# Substitutions in an antibody Fv against a KH domain-containing protein

The binder covered a stretch of β-strands, a short loop and neighbouring helices on a KH domain-containing protein from unclassified Candidatus Hadarchaeia. The strands mixed charged and hydrophobic side chains, and the helices added further nonpolar surface.

Target sequence: MIALVVRRGEIRFAVGRGGKVVRALERRFQAKIRIVEEGTETRKLAQDLLTPAKLLGVNVLYAGGKKEYRVRVPHSHLKRLPASINGIQIVLAKLTNKNIKLAFE

Starting Fv: VH: QVQLKESGPGLVQPSQTLSLTCTVSGFSSTDYYDNWVRQATGRGLEWMGGVRSKGSTSYNSALKSRLTITRDTSKSQVFLKMHSLQSEDTATYYCARKDYGPSEDGWERFAWGQGTTVTVSS VL: DIQMTQSPASLSASLGETVTIECRASEDIYSYLAWYQQKPGKSPQLLIYNAKDLLTGVPSRFSGSGSGTQYSLKINSLQSEDVASYFCQHQLPYPRTFGGGTKLELK

Here is the predicted structure of the unmutated complex.
Amino acid sequence: MIALVVRRGEIRFAVGRGGKVVRALERRFQAKIRIVEEGTETRKLAQDLLTPAKLLGVNVLYAGGKKEYRVRVPHSHLKRLPASINGIQIVLAKLTNKNIKLAFE
Amino acid sequence: QVQLKESGPGLVQPSQTLSLTCTVSGFSSTDYYDNWVRQATGRGLEWMGGVRSKGSTSYNSALKSRLTITRDTSKSQVFLKMHSLQSEDTATYYCARKDYGPSEDGWERFAWGQGTTVTVSS
Amino acid sequence: DIQMTQSPASLSASLGETVTIECRASEDIYSYLAWYQQKPGKSPQLLIYNAKDLLTGVPSRFSGSGSGTQYSLKINSLQSEDVASYFCQHQLPYPRTFGGGTKLELK
Repeated sequence: MIALVVRRGEIRFAVGRGGKVVRALERRFQAKIRIVEEGTETRKLAQDLLTPAKLLGVNVLYAGGKKEYRVRVPHSHLKRLPASINGIQIVLAKLTNKNIKLAFE
Repeated sequence: QVQLKESGPGLVQPSQTLSLTCTVSGFSSTDYYDNWVRQATGRGLEWMGGVRSKGSTSYNSALKSRLTITRDTSKSQVFLKMHSLQSEDTATYYCARKDYGPSEDGWERFAWGQGTTVTVSS
Repeated sequence: DIQMTQSPASLSASLGETVTIECRASEDIYSYLAWYQQKPGKSPQLLIYNAKDLLTGVPSRFSGSGSGTQYSLKINSLQSEDVASYFCQHQLPYPRTFGGGTKLELK
């Protein structure tokens, strides 16, 4: 999975008419591509990177003296994920600078 | 914190329907997932199913045909009904809550009830 | 459904010994594994989640390891309060099946 960060208000230019630009990029890079705006909060980023899977919420778990941000997904949506669990977690962690773990609830 | 207590009949006859209530007290958020787990004496744990605060359910496929889990959020109660009881349904039944807390400032909490023993026999 | 196989079914050990309990999943569970402790007459309690992460208040002599389909719970320097049954459970999509359990006793 590749996340492209664009300036606020510029998503439509990176996606293109009918998603044409983003699909061309996906073919070129052989990877799932998601366009996100600069400064987007964690919940919205999670929903954007999970689509078509839904976001149930983002909650905190404390263990071993550290925070884990649990990104909750309906258990029935495991096969709706646009990329691997690890791929989504890595991209979200890099975008948010948080310890991210997907949870299937 | 949050406390859970199971209640229901201690003794039930074969082929009858089991009805259990889990009553939740103490502080809890509006975002949680309640589960039923059972354990036959000296045996392992079996996850039966659960219900979210918003009403969606999930069930163990082996039990799904005869198991219904519902809730009443206004009374802080979760219900289990299981039809066609057999002797292998003799177990201690637990309810358990995963409380997700407020999405902005909360953190997950776990709580188990103390269990209620159900015997299916003459 | 994902099947969880736990071994051994029972284990006897002396105080101060190190013990290991194994848990195998029928398919990759991506470290979505929990370990529970159940003392006699009590409800189960969560010790470890994500295969390796100890909950607050769990003694550091407990540790979890593994990935893929193979996972272990280790107890270093066994204490008398560690006498219990131990269960693994996967935390992937439902049903969240448990392992068959391991009953730990003192020699």

Numbering runs sequentially along each chain. All structures were computer models, and effects on binding were predicted from their interfaces rather than measured. Each round altered the incumbent, the best design so far, and was compared with it.

## Round 1: heavy-chain Arg52 to Ser; light-chain Pro93 to Leu and Tyr94 to Pro

Heavy-chain Arg52, in CDR-H2, sat near the target's Arg72. In CDR-L3, Pro93 touched target His75 and Leu78, while Tyr94 touched His75 and Glu105.

Predicted affinity rose, and all three substitutions were kept. Ser52 made no lasting contact, Leu93 additionally reached target Phe104, and Pro94 retained only His75. Several other heavy-chain contacts rearranged. Less repulsion and fuller hydrophobic packing may both have helped, but their effects were not separated.

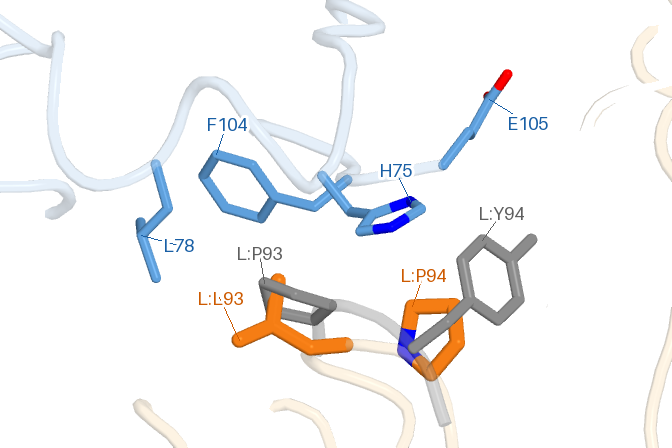
Light-chain Pro93 to Leu and Tyr94 to Pro, with old side chains gray, new ones orange, and target His75, Leu78, Phe104 and Glu105 blue. Throughout, dashed lines are the polar contacts of just the one model drawn; the discussion ignores those that don't recur across predictions.

## Round 2: heavy-chain Glu108 to Asp

Glu108, in CDR-H3, lay against target Leu61 and formed a salt bridge with Arg70. Shortening it to Asp brought a predicted loss, so Glu stayed. Asp108 held no consistent contact, suggesting that the charge needed glutamate's reach.

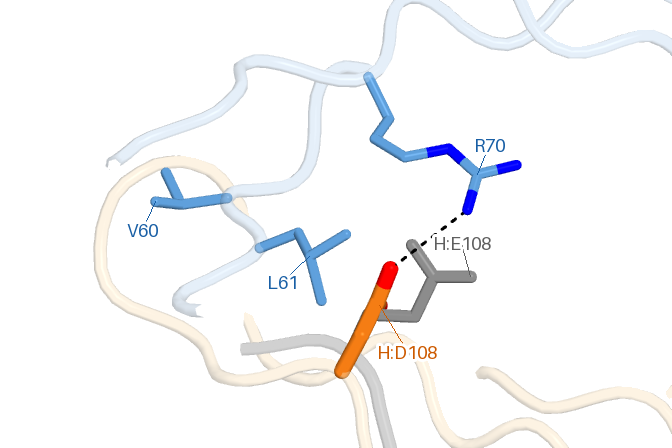
Heavy-chain Glu108 to Asp, with target Val60, Leu61 and Arg70.

## Round 3: light-chain Tyr49 to Asp

This framework tyrosine rested on target Leu61 and Ala63. The Asp variant was a poorer predicted binder and was dropped. It gained a salt bridge with target Arg70, but other binder contacts with Leu61, Gly64 and Lys66 disappeared. The ion pair apparently could not replace the ring's packing.

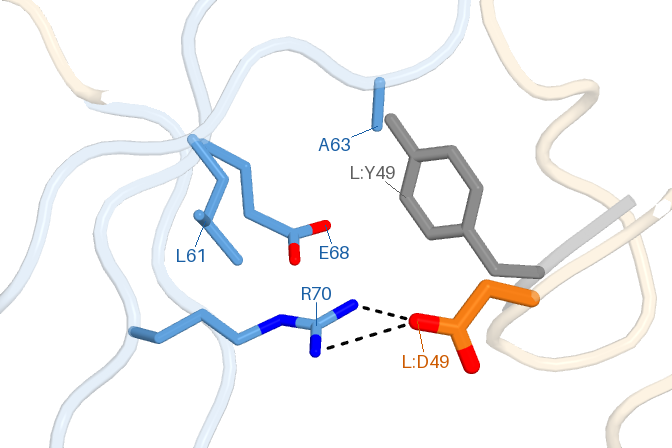
Light-chain Tyr49 to Asp, with target Leu61, Ala63, Glu68 and Arg70.

## Round 4: heavy-chain Glu104 to Gly and Gly106 to Ser

In CDR-H3, Glu104 formed a salt bridge with the target's Lys98, and Gly106 grazed its Val60. Predicted affinity fell sharply, and the incumbent stood. The variant could not be placed reliably, so the cause remained uncertain; moving a glycine may have altered the loop's shape.

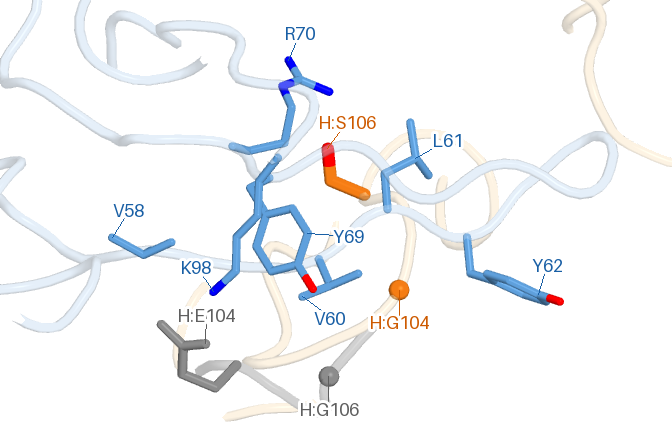
Heavy-chain Glu104 to Gly and Gly106 to Ser, overlaid on the incumbent's pose near target Val60, Tyr62 and Lys98.

## Round 5: light-chain Asn50 to Trp

Asn50, in CDR-L2, hydrogen-bonded to target Glu68 and touched Lys101. Tryptophan produced a large predicted loss and was discarded. No dependable binding geometry emerged, perhaps because the indole was too bulky for this polar site.

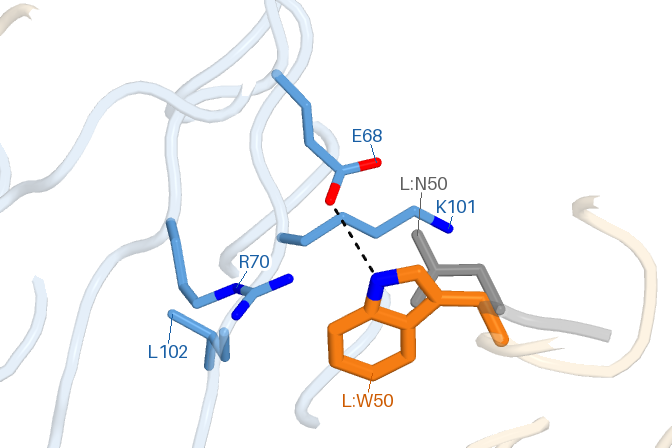
Light-chain Asn50 to Trp, with target Glu68, Arg70, Lys101 and Leu102.

## Round 6: heavy-chain Glu108 to Arg; light-chain Asn50 to Asp

Heavy-chain Glu108 engaged target Leu61 and Arg70, and light-chain Asn50 engaged Glu68 and Lys101. The variant was expected to be a weaker binder and was not kept. Its placement was uncertain, but either substitution could have introduced repulsion: Arg108 with target Arg70, or Asp50 with target Glu68.

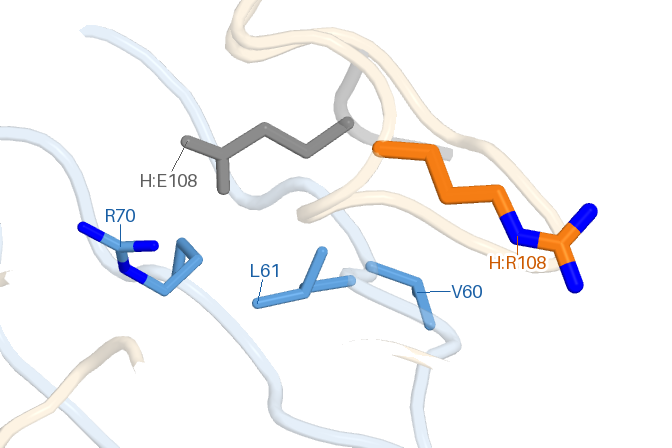
Heavy-chain Glu108 to Arg, overlaid on the incumbent's pose near target Val60, Leu61 and Arg70.

## Round 7: light-chain Pro94 to Leu

Pro94 leaned on target His75. With leucine there, predicted affinity was essentially unchanged, and proline stayed. Leu94 also met His75, which may explain the tolerance, although heavy-chain contacts with target Asn59 and Arg72 were lost.

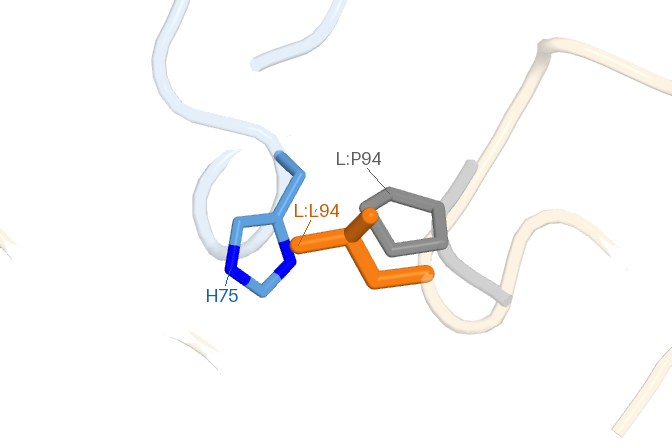
Light-chain Pro94 to Leu, beside target His75.

## Round 8: light-chain Tyr32 to Gly

Tyr32, in CDR-L1, nestled against target Ile85, Lys101 and Leu102, hydrogen-bonding to Gln89 and the Leu102 backbone. Predicted affinity was far lower with glycine, so tyrosine remained. The modelled complex was unreliable, plausibly because removing the ring and hydroxyl took away packing and hydrogen bonding together.

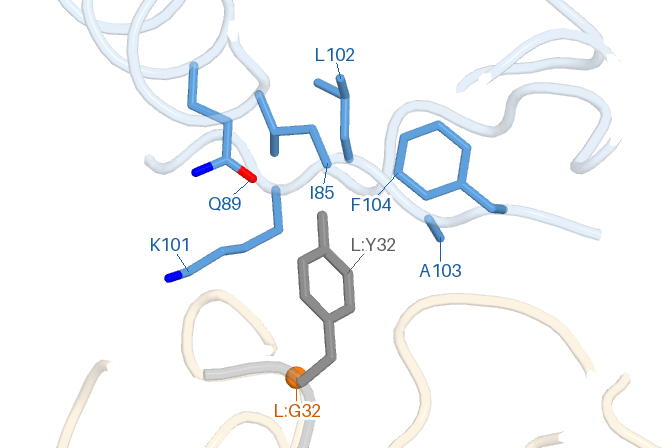
Light-chain Tyr32 to Gly, with target Ile85, Gln89, Lys101 and Leu102.

## Round 9: light-chain Leu93 to Pro

Leu93 covered target His75, Leu78 and Phe104. Restoring proline made a much poorer predicted binder, which was rejected. No convincing pose was found. Proline had been accommodated in the starting design, but it now adjoined Pro94, and consecutive prolines may have constrained the loop unfavorably.

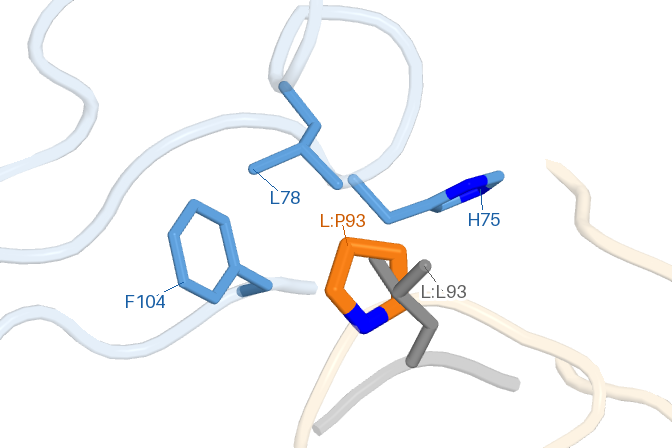
Light-chain Leu93 to Pro, with target His75, Leu78 and Phe104.

## Round 10: heavy-chain Ser29 to Pro; light-chain Leu93 to Val

Ser29, in CDR-H1, had no persistent target contact, whereas light-chain Leu93 met target His75, Leu78 and Phe104. The pair gave a predicted gain and entered the incumbent. Pro29 likewise stayed off the target, and Val93 kept His75 and Phe104 but lost Leu78. These contacts did not explain the improvement, and neither substitution was tested alone.

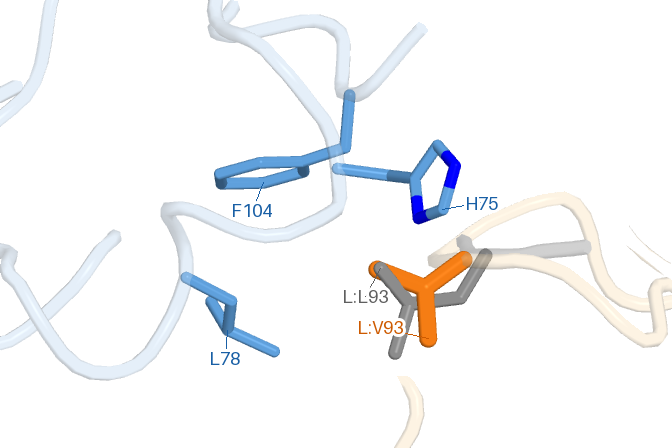
Light-chain Leu93 to Val, with target His75, Leu78 and Phe104.

## Round 11: heavy-chain Glu104 to Asn; light-chain Tyr30 to Trp

Heavy-chain Glu104 now only brushed target Arg43, Val58 and Asn59, while Tyr30, in CDR-L1, touched Ile85. Predicted affinity fell, and neither substitution was kept. Asn104 skimmed target Val60 and Tyr62, and Trp30 reached Asn86 as well as Ile85. The contacts offered no clear cause.

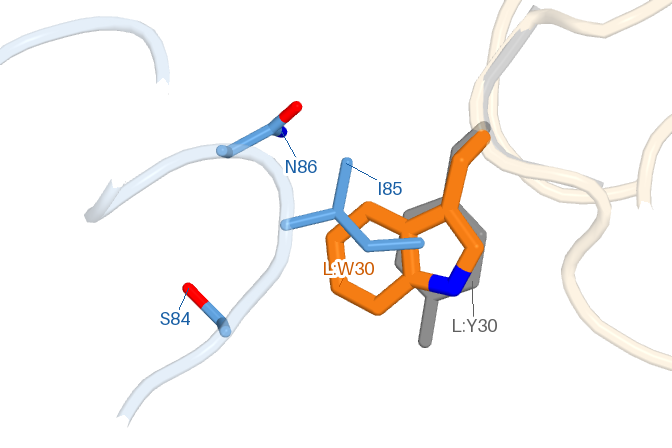
Light-chain Tyr30 to Trp, with target Ser84, Ile85 and Asn86.

## Round 12: light-chain Leu55 to Met

Leu55, in CDR-L2, made only glancing contact with target Gly64. The methionine variant was a better predicted binder and became the incumbent. Met55 settled against target Ala63, probably because its longer, unbranched side chain could reach that small nonpolar surface.

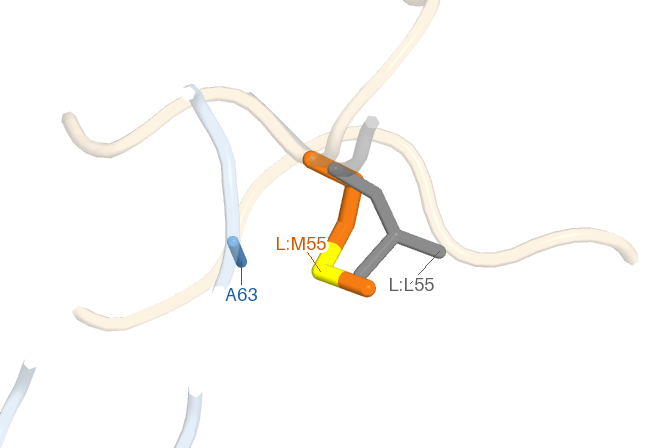
Light-chain Leu55 to Met, beside target Ala63.

## Round 13: heavy-chain Ser56 to Leu and Glu104 to Ser; light-chain Asn50 to Asp

Heavy-chain Ser56, in CDR-H2, had no regular partner, and Glu104 made a backbone hydrogen bond with target Asn59. Light-chain Asn50 still met target Glu68 and Lys101.

A large predicted loss left the incumbent in place. Neither Leu56 nor Ser104 engaged the target, and Asp50 paired with target Arg70 while lying near the like-charged Glu68. The pose shifted, adding contacts for heavy-chain Asp31 but breaking light-chain Tyr49's packing and heavy-chain Glu108's backbone bond to target Val60. Repulsion from Glu68 may have contributed.

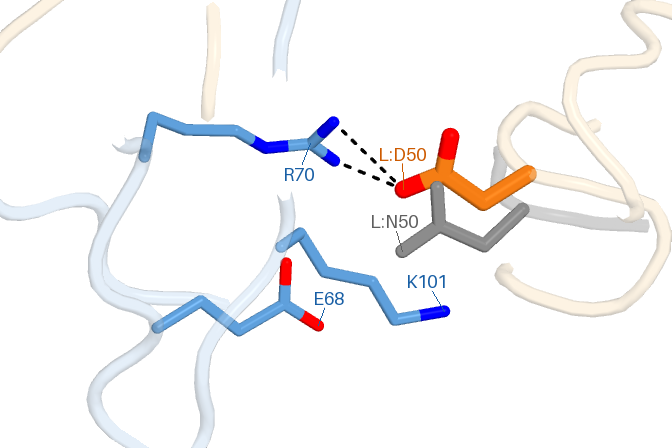
Light-chain Asn50 to Asp, with target Glu68, Arg70 and Lys101.

## Round 14: heavy-chain Asp31 to Glu and Trp107 to Ile

Asp31, in CDR-H1, formed a salt bridge with target Arg72, and Trp107, in CDR-H3, lay against Tyr62. Predicted affinity held roughly level, so the incumbent stayed. Both replacements preserved those interactions, and light-chain Leu92 picked up target Leu78. Charge and hydrophobicity seemingly mattered more here than exact shape.

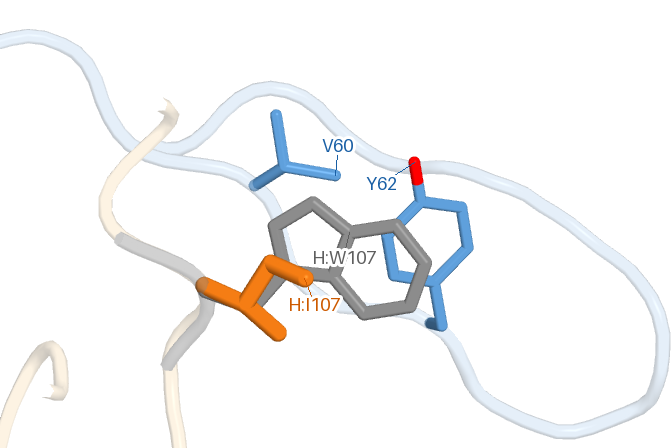
Heavy-chain Trp107 to Ile, with target Val60 and Tyr62.

## Round 15: heavy-chain Ser58 to Tyr; light-chain Leu92 to Phe

Ser58, in CDR-H2, lacked a stable contact, while Leu92, in CDR-L3, touched target Phe104. There was no clear predicted gain or loss, and the pair was set aside. Tyr58 reached target His75, and Phe92 added Leu78 and Ile85. However, heavy-chain Tyr100 lost its packing against target Glu105, and light-chain Tyr32 against Ile85, possibly cancelling the benefit.

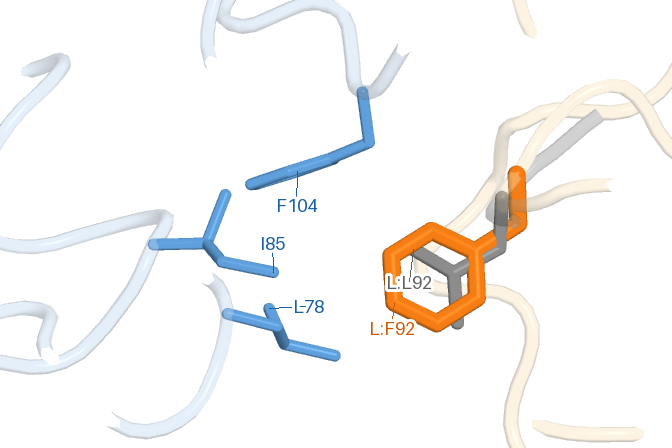
Light-chain Leu92 to Phe, with target Leu78, Ile85 and Phe104.

## Round 16: light-chain Thr56 to Ile and Leu92 to Val

Thr56, in CDR-L2, hydrogen-bonded to the backbone of target Gly64, and Leu92 rested on Phe104. The variant was expected to be a much weaker binder and was discarded. Its pose was unresolved. Isoleucine lacks threonine's hydroxyl and valine is shorter than leucine, so either contact could have suffered.

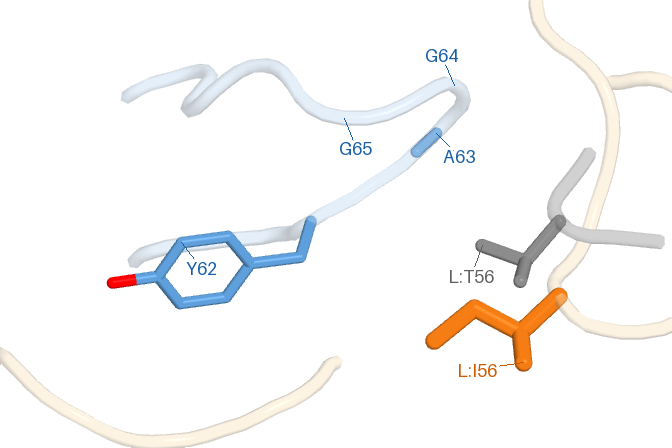
Light-chain Thr56 to Ile, with target Tyr62, Ala63, Gly64 and Gly65.

## The final design

The best design came from round 12. Relative to the start, it carried heavy-chain Ser29 to Pro and Arg52 to Ser, with light-chain Leu55 to Met, Pro93 to Val and Tyr94 to Pro. Its predicted affinity was far higher, though its interface was modelled with only moderate confidence.

Final Fv: VH: QVQLKESGPGLVQPSQTLSLTCTVSGFSPTDYYDNWVRQATGRGLEWMGGVSSKGSTSYNSALKSRLTITRDTSKSQVFLKMHSLQSEDTATYYCARKDYGPSEDGWERFAWGQGTTVTVSS VL: DIQMTQSPASLSASLGETVTIECRASEDIYSYLAWYQQKPGKSPQLLIYNAKDLMTGVPSRFSGSGSGTQYSLKINSLQSEDVASYFCQHQLVPPRTFGGGTKLELK

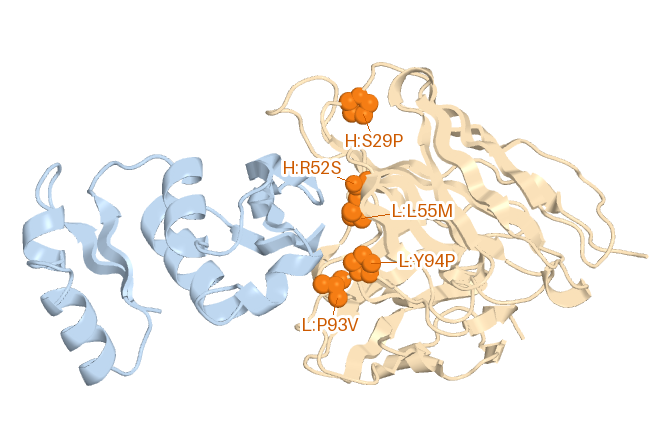
The final complex, with the target pale blue, the binder pale orange and side chains differing from the start as orange spheres.

## What this target wanted from a binder

On the light chain, the predictions favored Tyr32 for packing and hydrogen bonding around target Ile85, Gln89 and Leu102, and Tyr49 over Leu61 and Ala63. They also preferred a small, neutral, polar residue at light-chain position 50, a flexible hydrophobic one at 55, and a branched aliphatic one at 93, facing target His75 and Phe104.

On the heavy chain, they favored an acid at position 108 long enough to reach target Arg70. Either acid served at position 31 opposite target Arg72, and either Trp or Ile at 107 against Tyr62.

The predictions argued against removing light-chain Tyr32 or Tyr49, putting bulk at light-chain position 50, or placing prolines at both 93 and 94. Combined substitutions suggested, less firmly, avoiding like charges near target Glu68, Arg70 and Arg72, and preserving heavy-chain Glu104 and Gly106 and light-chain Thr56. An added contact did not reliably raise predicted affinity when established ones were lost in exchange.